Reading a nanobody interface, one side chain at a time

We start with a 116-residue nanobody that sets its three CDR loops and part of its framework against a cupredoxin domain-containing protein from Pseudomonadota. All structures and binding outcomes here come from a prediction model, and none from an assay.

The target: MKKLLISLFFLAPALALAQTPEFRITIKDHRFTPAEVRVPANKKIKLIVANEDSTSEEFESHPLNREKVIPGKSKAQIFIGPLKPGRYPFVGEFHEATAKGVIVAE

The starting nanobody: QVQLQESGGGLVQAGGSLRLSCAASGNVSSSDPMGWYRQAPGKEREFVAGIDTDGTNYADSVKGRFTISRDNAKNTVYLQMNSLKPEDTAVYYCAALVASEVRKYWGQGTQVTVSS

Co-folded model of the target and the binder:
């Protein structure tokens, strides 16, 4: 009787690399565009904040616990979350009257 | 290393005026935004006024009473505070956004006390 050796070849499923959802915000004329950014709740989020003004600005949000200086004519990556569903205000700290926005996690 | 040095704080009666100064040293450009913040006892630090090459902006609570200005030759920012109220009592901090270092700097603060 021939002994059949069955090699158990474990094919690990190819894990699709999950991309961090990316959202873009522009600072121009000391205003955020879009001012309301809808993001998926309970996921890590990458924000790209592009400062098109010639002067530095600071993205600041107490609810997000984030504070990032963005020089004029430059951009920054800001990671946030995972966020519970809700609203998370942010400002341009040196232009709070005009540079306002909100992250809406849903 | 950037340093910000505030001066001009003190005790004043309600309705009076004070002028704060903030002298910047080190690698602070005339195009770097500068501004004033304040912190009252038991409260969070709040924005008061800012200035950059595009102009000035103010918190609603101080509009019409406070004026920010800048002397680029002296690398100095001023806060003219008029019609002072007891609610304006706080430590006032100078701040600058320094683009070349991608960093915000703070002064040590100066006490402003407005008596009724």

Numbering runs sequentially along each chain, without an antibody scheme. The binder's Pro33, Tyr37 and Leu97 gather around target Phe94. CDR2 meets target His30, Thr55 and His95, while CDR3 reaches target Pro71 and pairs with Glu58. Each variant is built on the current lead, initially this design, and compared with it.

1. We begin with p.Thr53Leu in CDR2, where the threonine only grazes target Thr55. The substitution is predicted to be neutral, and the lead stays. Leucine makes equally little contact, which may be why its hydrophobic bulk adds nothing. The binder's Phe47 and Ala95 pick up contact with target Phe94, without evident benefit.

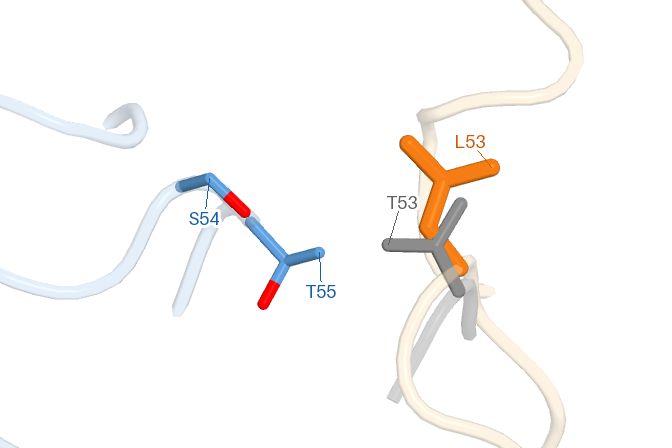
The site of p.Thr53Leu, with the old side chain in gray, the new one in orange, and target Ser54 and Thr55 in blue. Here and below, any dashes link polar atoms that lie close in one sampled model; the text goes by what most predictions agree on, which may be fewer bonds.

2. In CDR3, p.Arg103Tyr replaces an arginine that just brushes target Val69. This is predicted to be severely damaging, and the model cannot place the nanobody reliably. So faint a contact does not explain the loss. Arginine may support the loop's shape, or its charge may suit this glutamate-rich surface.

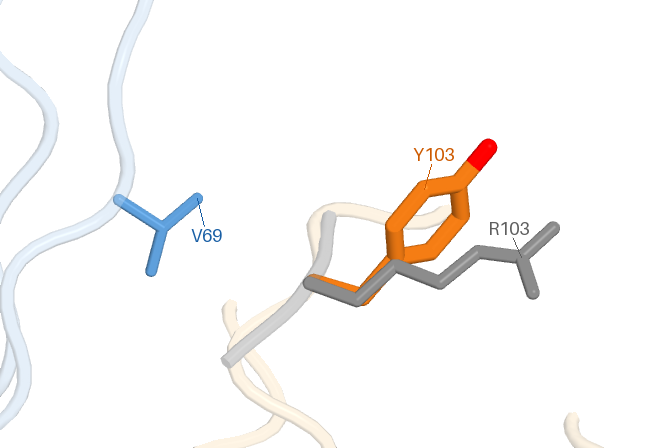
A view of p.Arg103Tyr beside target Val69.

3. Now consider p.Pro33Trp in CDR1, where proline rests against target Ser56 and Phe94. The variant is a far poorer predicted binder, with no dependable binding orientation. Proline is compact and restrains the backbone, so tryptophan probably crowds a close fit and may loosen the loop too.

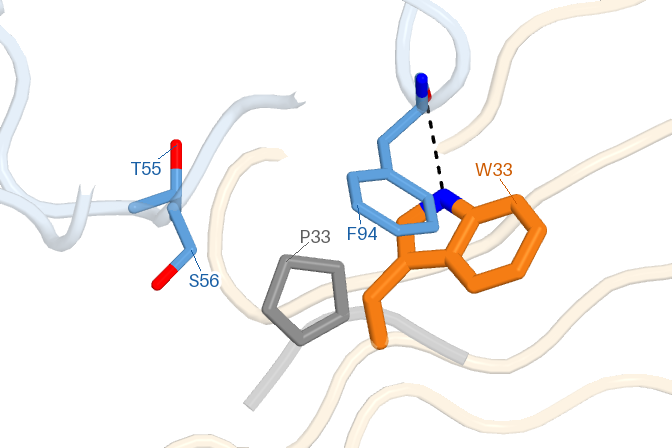
The substitution p.Pro33Trp with target Thr55, Ser56 and Phe94.

4. With p.Asn57Leu we change a CDR2 asparagine that hydrogen bonds to the backbone of target Phe94 and lies against His95. The result is a poorer predicted binder. Leucine touches target His95 and Ala97, and the binder's Phe47 and Ala95 again meet target Phe94, but the hydrogen bond is gone. Extra nonpolar contact apparently cannot make up for leaving that backbone group without its partner.

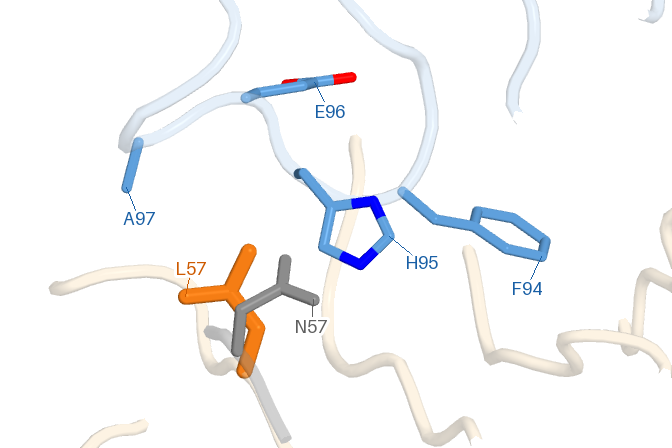
Target Phe94, His95, Glu96 and Ala97 around p.Asn57Leu.

5. The substitution p.Ala99Phe falls in CDR3, at an alanine that skims target Ser56 and Pro71. It is predicted to be highly damaging, leaving no trustworthy model of the complex. Light contact need not mean spare room, and the ring probably exceeds the space available.

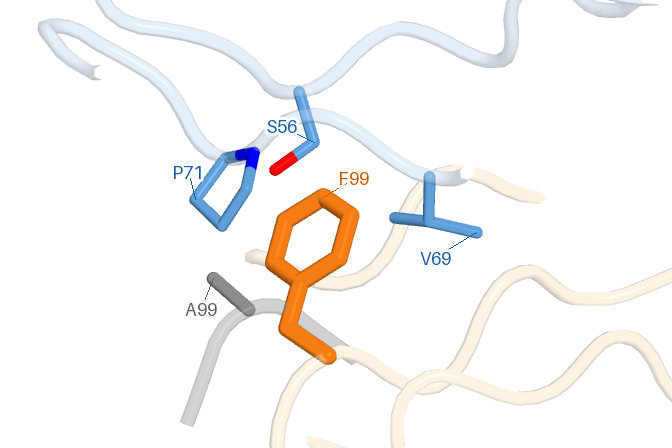
A view of p.Ala99Phe near target Ser56, Val69 and Pro71.

6. Further along CDR3, p.Val102Glu replaces a valine that leans on target Pro71. This is predicted to be advantageous, and the variant becomes the current lead. Glutamate keeps the proline contact and forms a salt bridge with target Lys68, while the binder's Leu97 and Ala99 settle against target Val69 and Pro71 respectively. The likely explanation is that its methylene groups preserve the packing while its carboxylate reaches a positive charge.

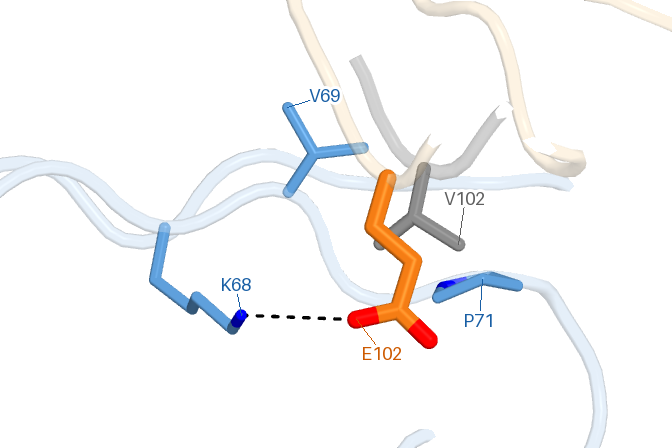
The substitution p.Val102Glu with target Lys68, Val69 and Pro71.

7. Back in CDR2 we have p.Asp52Ile. The aspartate lies against target Thr55, and its initial hydrogen bond to target His95 is no longer seen in the current lead. Isoleucine is predicted to be tolerated without gain, and is not kept. It only skirts target His30, Thr55 and His95, although the binder's Tyr37 gains a hydrogen bond to target Glu96 and its Leu97 reaches target Glu93. The negative charge seems dispensable here.

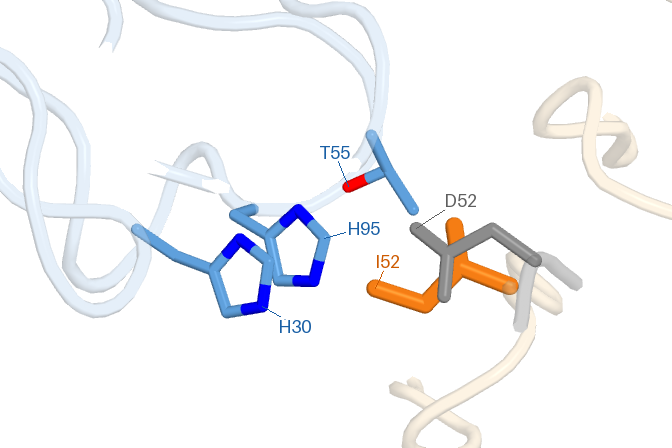
Target His30, Thr55 and His95 around p.Asp52Ile.

8. With p.Leu97His we come to a CDR3 leucine nestled among target Ser56, Glu57, Glu58, Val69 and Phe94. We get a much poorer predicted binder, whose position on the target is uncertain. A flat, polar imidazole probably cannot reproduce leucine's fit against the valine and phenylalanine, and it would be costly to bury without hydrogen-bond partners.

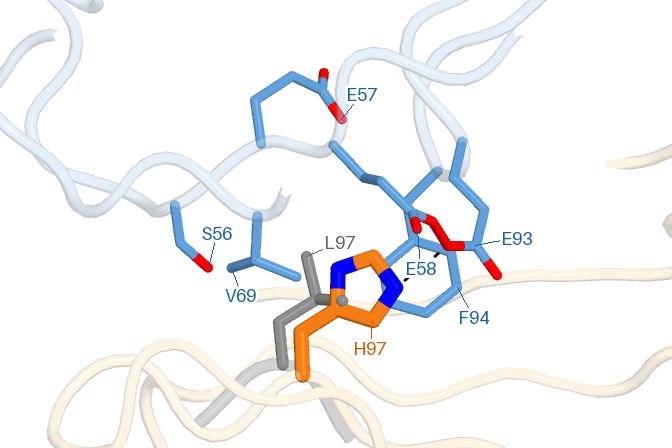
A view of p.Leu97His among target Ser56, Glu57, Glu58, Val69, Glu93 and Phe94.

9. We return to the CDR3 alanine, now seated on target Pro71, with p.Ala99Gln. The substitution is predicted to be strongly damaging. Glutamine contacts target Ser56 and hydrogen bonds to it, but the binder's Pro33 loses that serine, and its Glu102 loses the salt bridge to target Lys68. The longer side chain appears to push its neighbours out of place, so a new hydrogen bond can accompany a net loss.

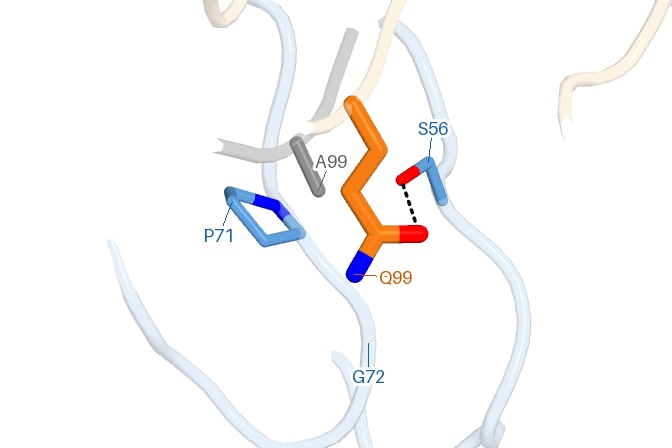
The substitution p.Ala99Gln with target Ser56, Pro71 and Gly72.

10. Next is p.Lys104Leu, at a CDR3 lysine that lies along target Glu58 and forms salt bridges with it and Glu60. The variant is a far poorer predicted binder, and no reliable arrangement emerges. Leucine offers these carboxylates no countercharge, which suggests that the lysine is an electrostatic anchor.

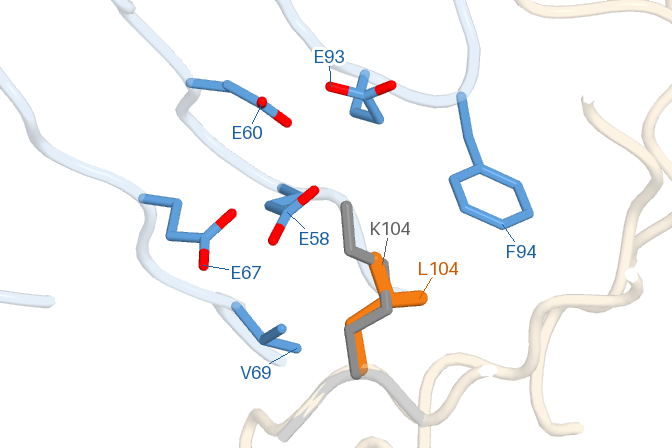
The p.Lys104Leu variant laid onto the earlier design's pose, with target Glu58, Glu60, Glu67, Val69, Glu93 and Phe94.

11. In p.Thr53Gln, the CDR2 threonine that grazes target Thr55 gives way to a longer polar residue. This is predicted to be damaging, even though glutamine hydrogen bonds to target Ser54 and sits against Thr55. The contacts do not explain the decline, and bulk alone is an unlikely cause, since leucine was tolerated.

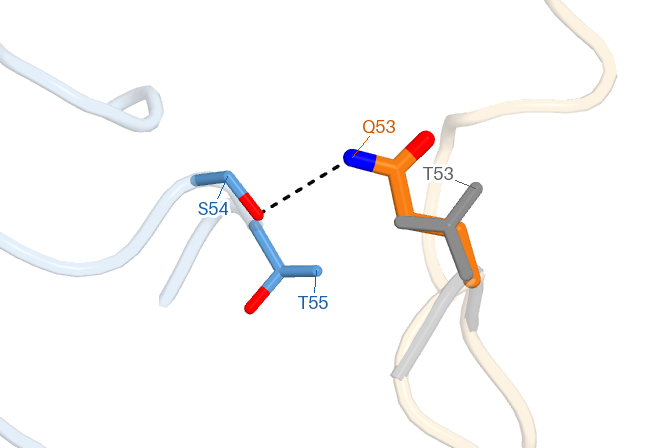
Target Ser54 and Thr55 beside p.Thr53Gln.

12. With p.Ala99Tyr, a phenol ring is added to the CDR3 alanine resting on target Pro71. The outcome is a much poorer predicted binder, which the model cannot position with confidence. As with phenylalanine and glutamine, crowding is the plausible cause, and the hydroxyl brings no rescue.

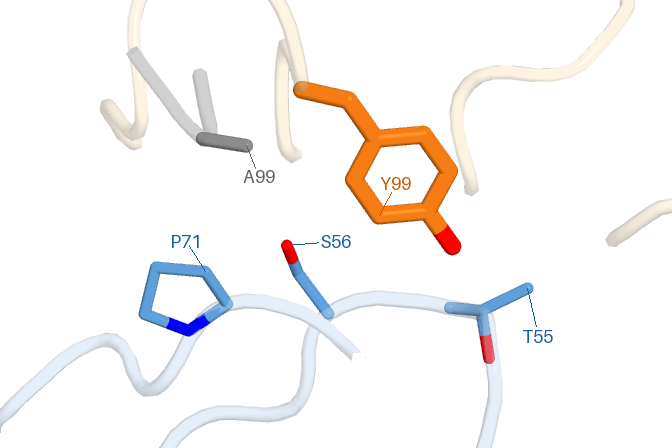
A view of p.Ala99Tyr near target Thr55, Ser56 and Pro71.

13. The substitution p.Gly50Ala concerns a CDR2 glycine that makes no consistent contact with the target. It gives a better predicted binder, which takes over as the current lead. The new methyl group meets target Phe94, probably filling a small gap beside the ring, and alanine may also steady the backbone. The binder's Tyr37 gains a hydrogen bond to target Glu96 and its Leu97 touches target Glu93, but both appeared with p.Asp52Ile without benefit, so the alanine itself is the likelier cause.

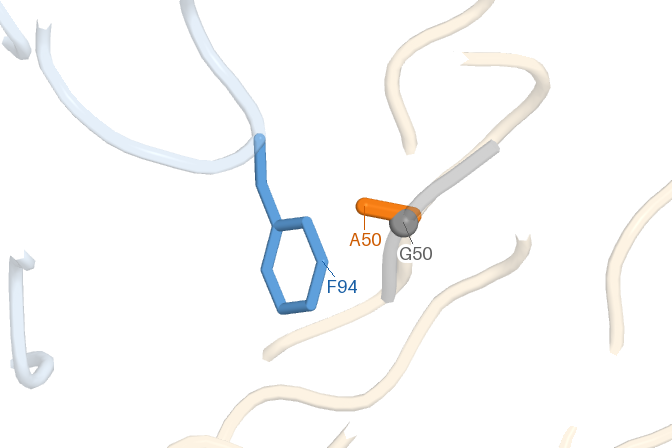
The substitution p.Gly50Ala beside target Phe94.

14. Nearby, p.Asp52Leu replaces the CDR2 aspartate lying against target Thr55. It is predicted to be advantageous, and joins Ala50 and Glu102 in the current lead. Leucine fits against both target Thr55 and His95, which isoleucine only skirted. Branching further from the backbone may suit this shallow site, though isoleucine was tried before Ala50 was present, so the comparison is imperfect.

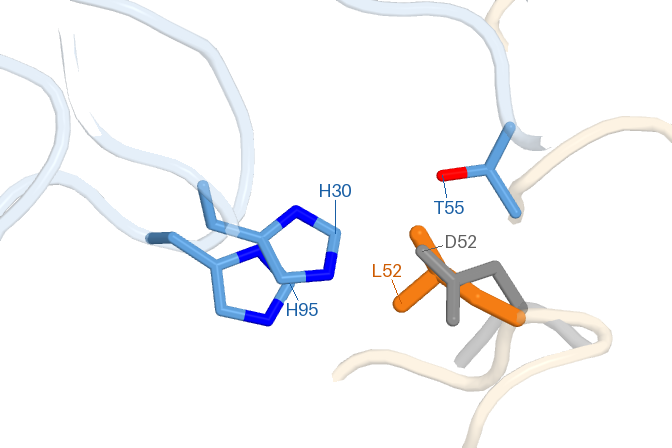
A view of p.Asp52Leu among target His30, Thr55 and His95.

15. With p.Glu102Asp we shorten the CDR3 glutamate that pairs with target Lys68 and leans on Pro71. The change is predicted to be severely damaging. Aspartate still makes both interactions, so the contacts alone do not account for it. Perhaps the shorter side chain reaches the lysine only by straining the loop, or covers the proline less well than glutamate or valine.

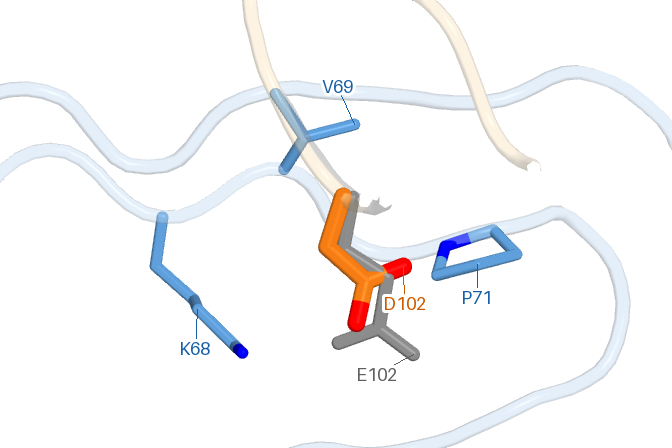
Target Lys68, Val69 and Pro71 around p.Glu102Asp.

16. In p.Ala99Ile, the CDR3 alanine against target Pro71 becomes a branched aliphatic residue. This variant is a far poorer predicted binder, with no convincing bound arrangement. Aromatic, polar and aliphatic replacements have all been costly here, which points to size as the common problem.

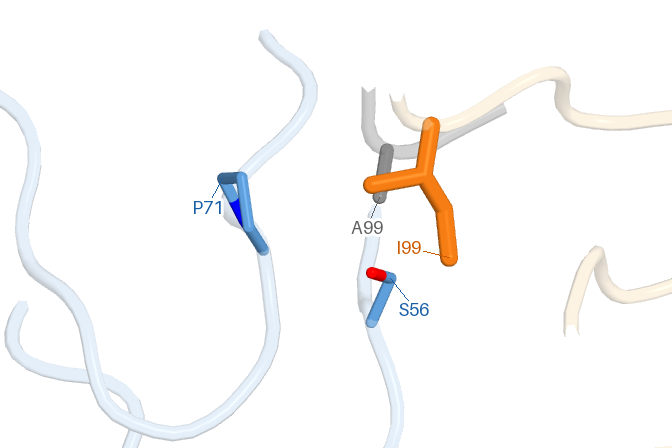
The substitution p.Ala99Ile with target Ser56 and Pro71.

17. In CDR1, p.Met34Ile changes a methionine that has only glancing contact with target Phe94. It is predicted to be tolerated, with no real difference, and the lead stands. Isoleucine is just as peripheral. This position usually points into the nanobody's core, where either hydrophobic residue may serve.

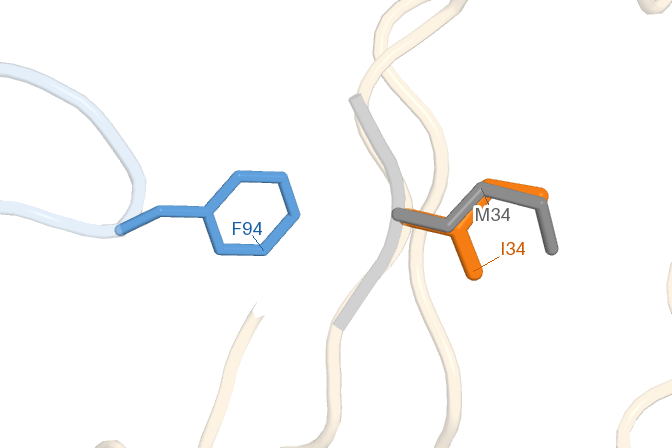
A view of p.Met34Ile near target Phe94.

The best design overall carries p.Gly50Ala + p.Asp52Leu + p.Val102Glu. It is a far better predicted binder than the starting nanobody, and its interface is modelled with confidence.

The final nanobody: QVQLQESGGGLVQAGGSLRLSCAASGNVSSSDPMGWYRQAPGKEREFVAAILTDGTNYADSVKGRFTISRDNAKNTVYLQMNSLKPEDTAVYYCAALVASEERKYWGQGTQVTVSS

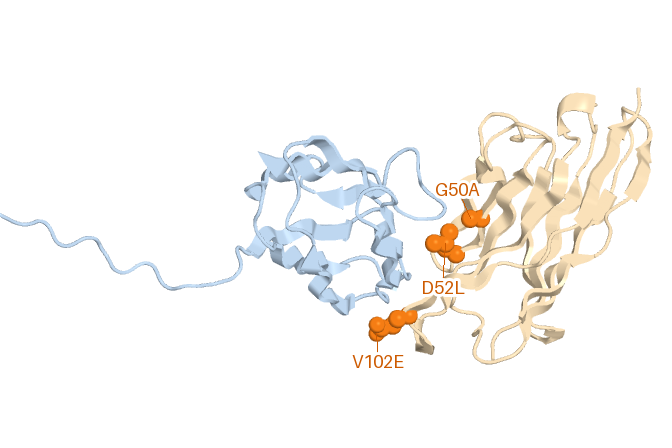
The whole final complex, with the target in pale blue, the binder in pale orange, and the side chains that differ from the start as orange spheres.

So what does this target want? The predictions favor a close-fitting, largely nonpolar cradle for target Phe94, built from the binder's Pro33, Tyr37, Phe47, Ala50, Ala95 and Leu97. Among the residues tried, position 33 prefers compact proline, position 50 a methyl group and position 97 leucine. Beside the cradle, leucine at binder position 52 suits target Thr55 and His95.

Around that centre, the predictions favor well-placed polar partners. The binder's Asn57 hydrogen bonds to the backbone of target Phe94. Its Tyr37 bonds to that backbone and to target Glu93 and Glu96, and its Asp54 to target His30, though neither was varied. Binder position 104 calls for a positive charge, with lysine meeting target Glu58, Glu60, Glu67 and Glu93 in the final model. Position 102 does best with a negative charge at glutamate's length, facing target Lys68.

The predictions argue against enlarging the binder's Pro33 or Ala99, making Leu97 polar, shortening Glu102, or trading Asn57 or Lys104 for leucine. Binder Arg103 is best kept despite its faint contact, while the changes tried at positions 34 and 53 offer no gain. Above all, they favor small additions that complete the existing fit over extra contacts that disturb it.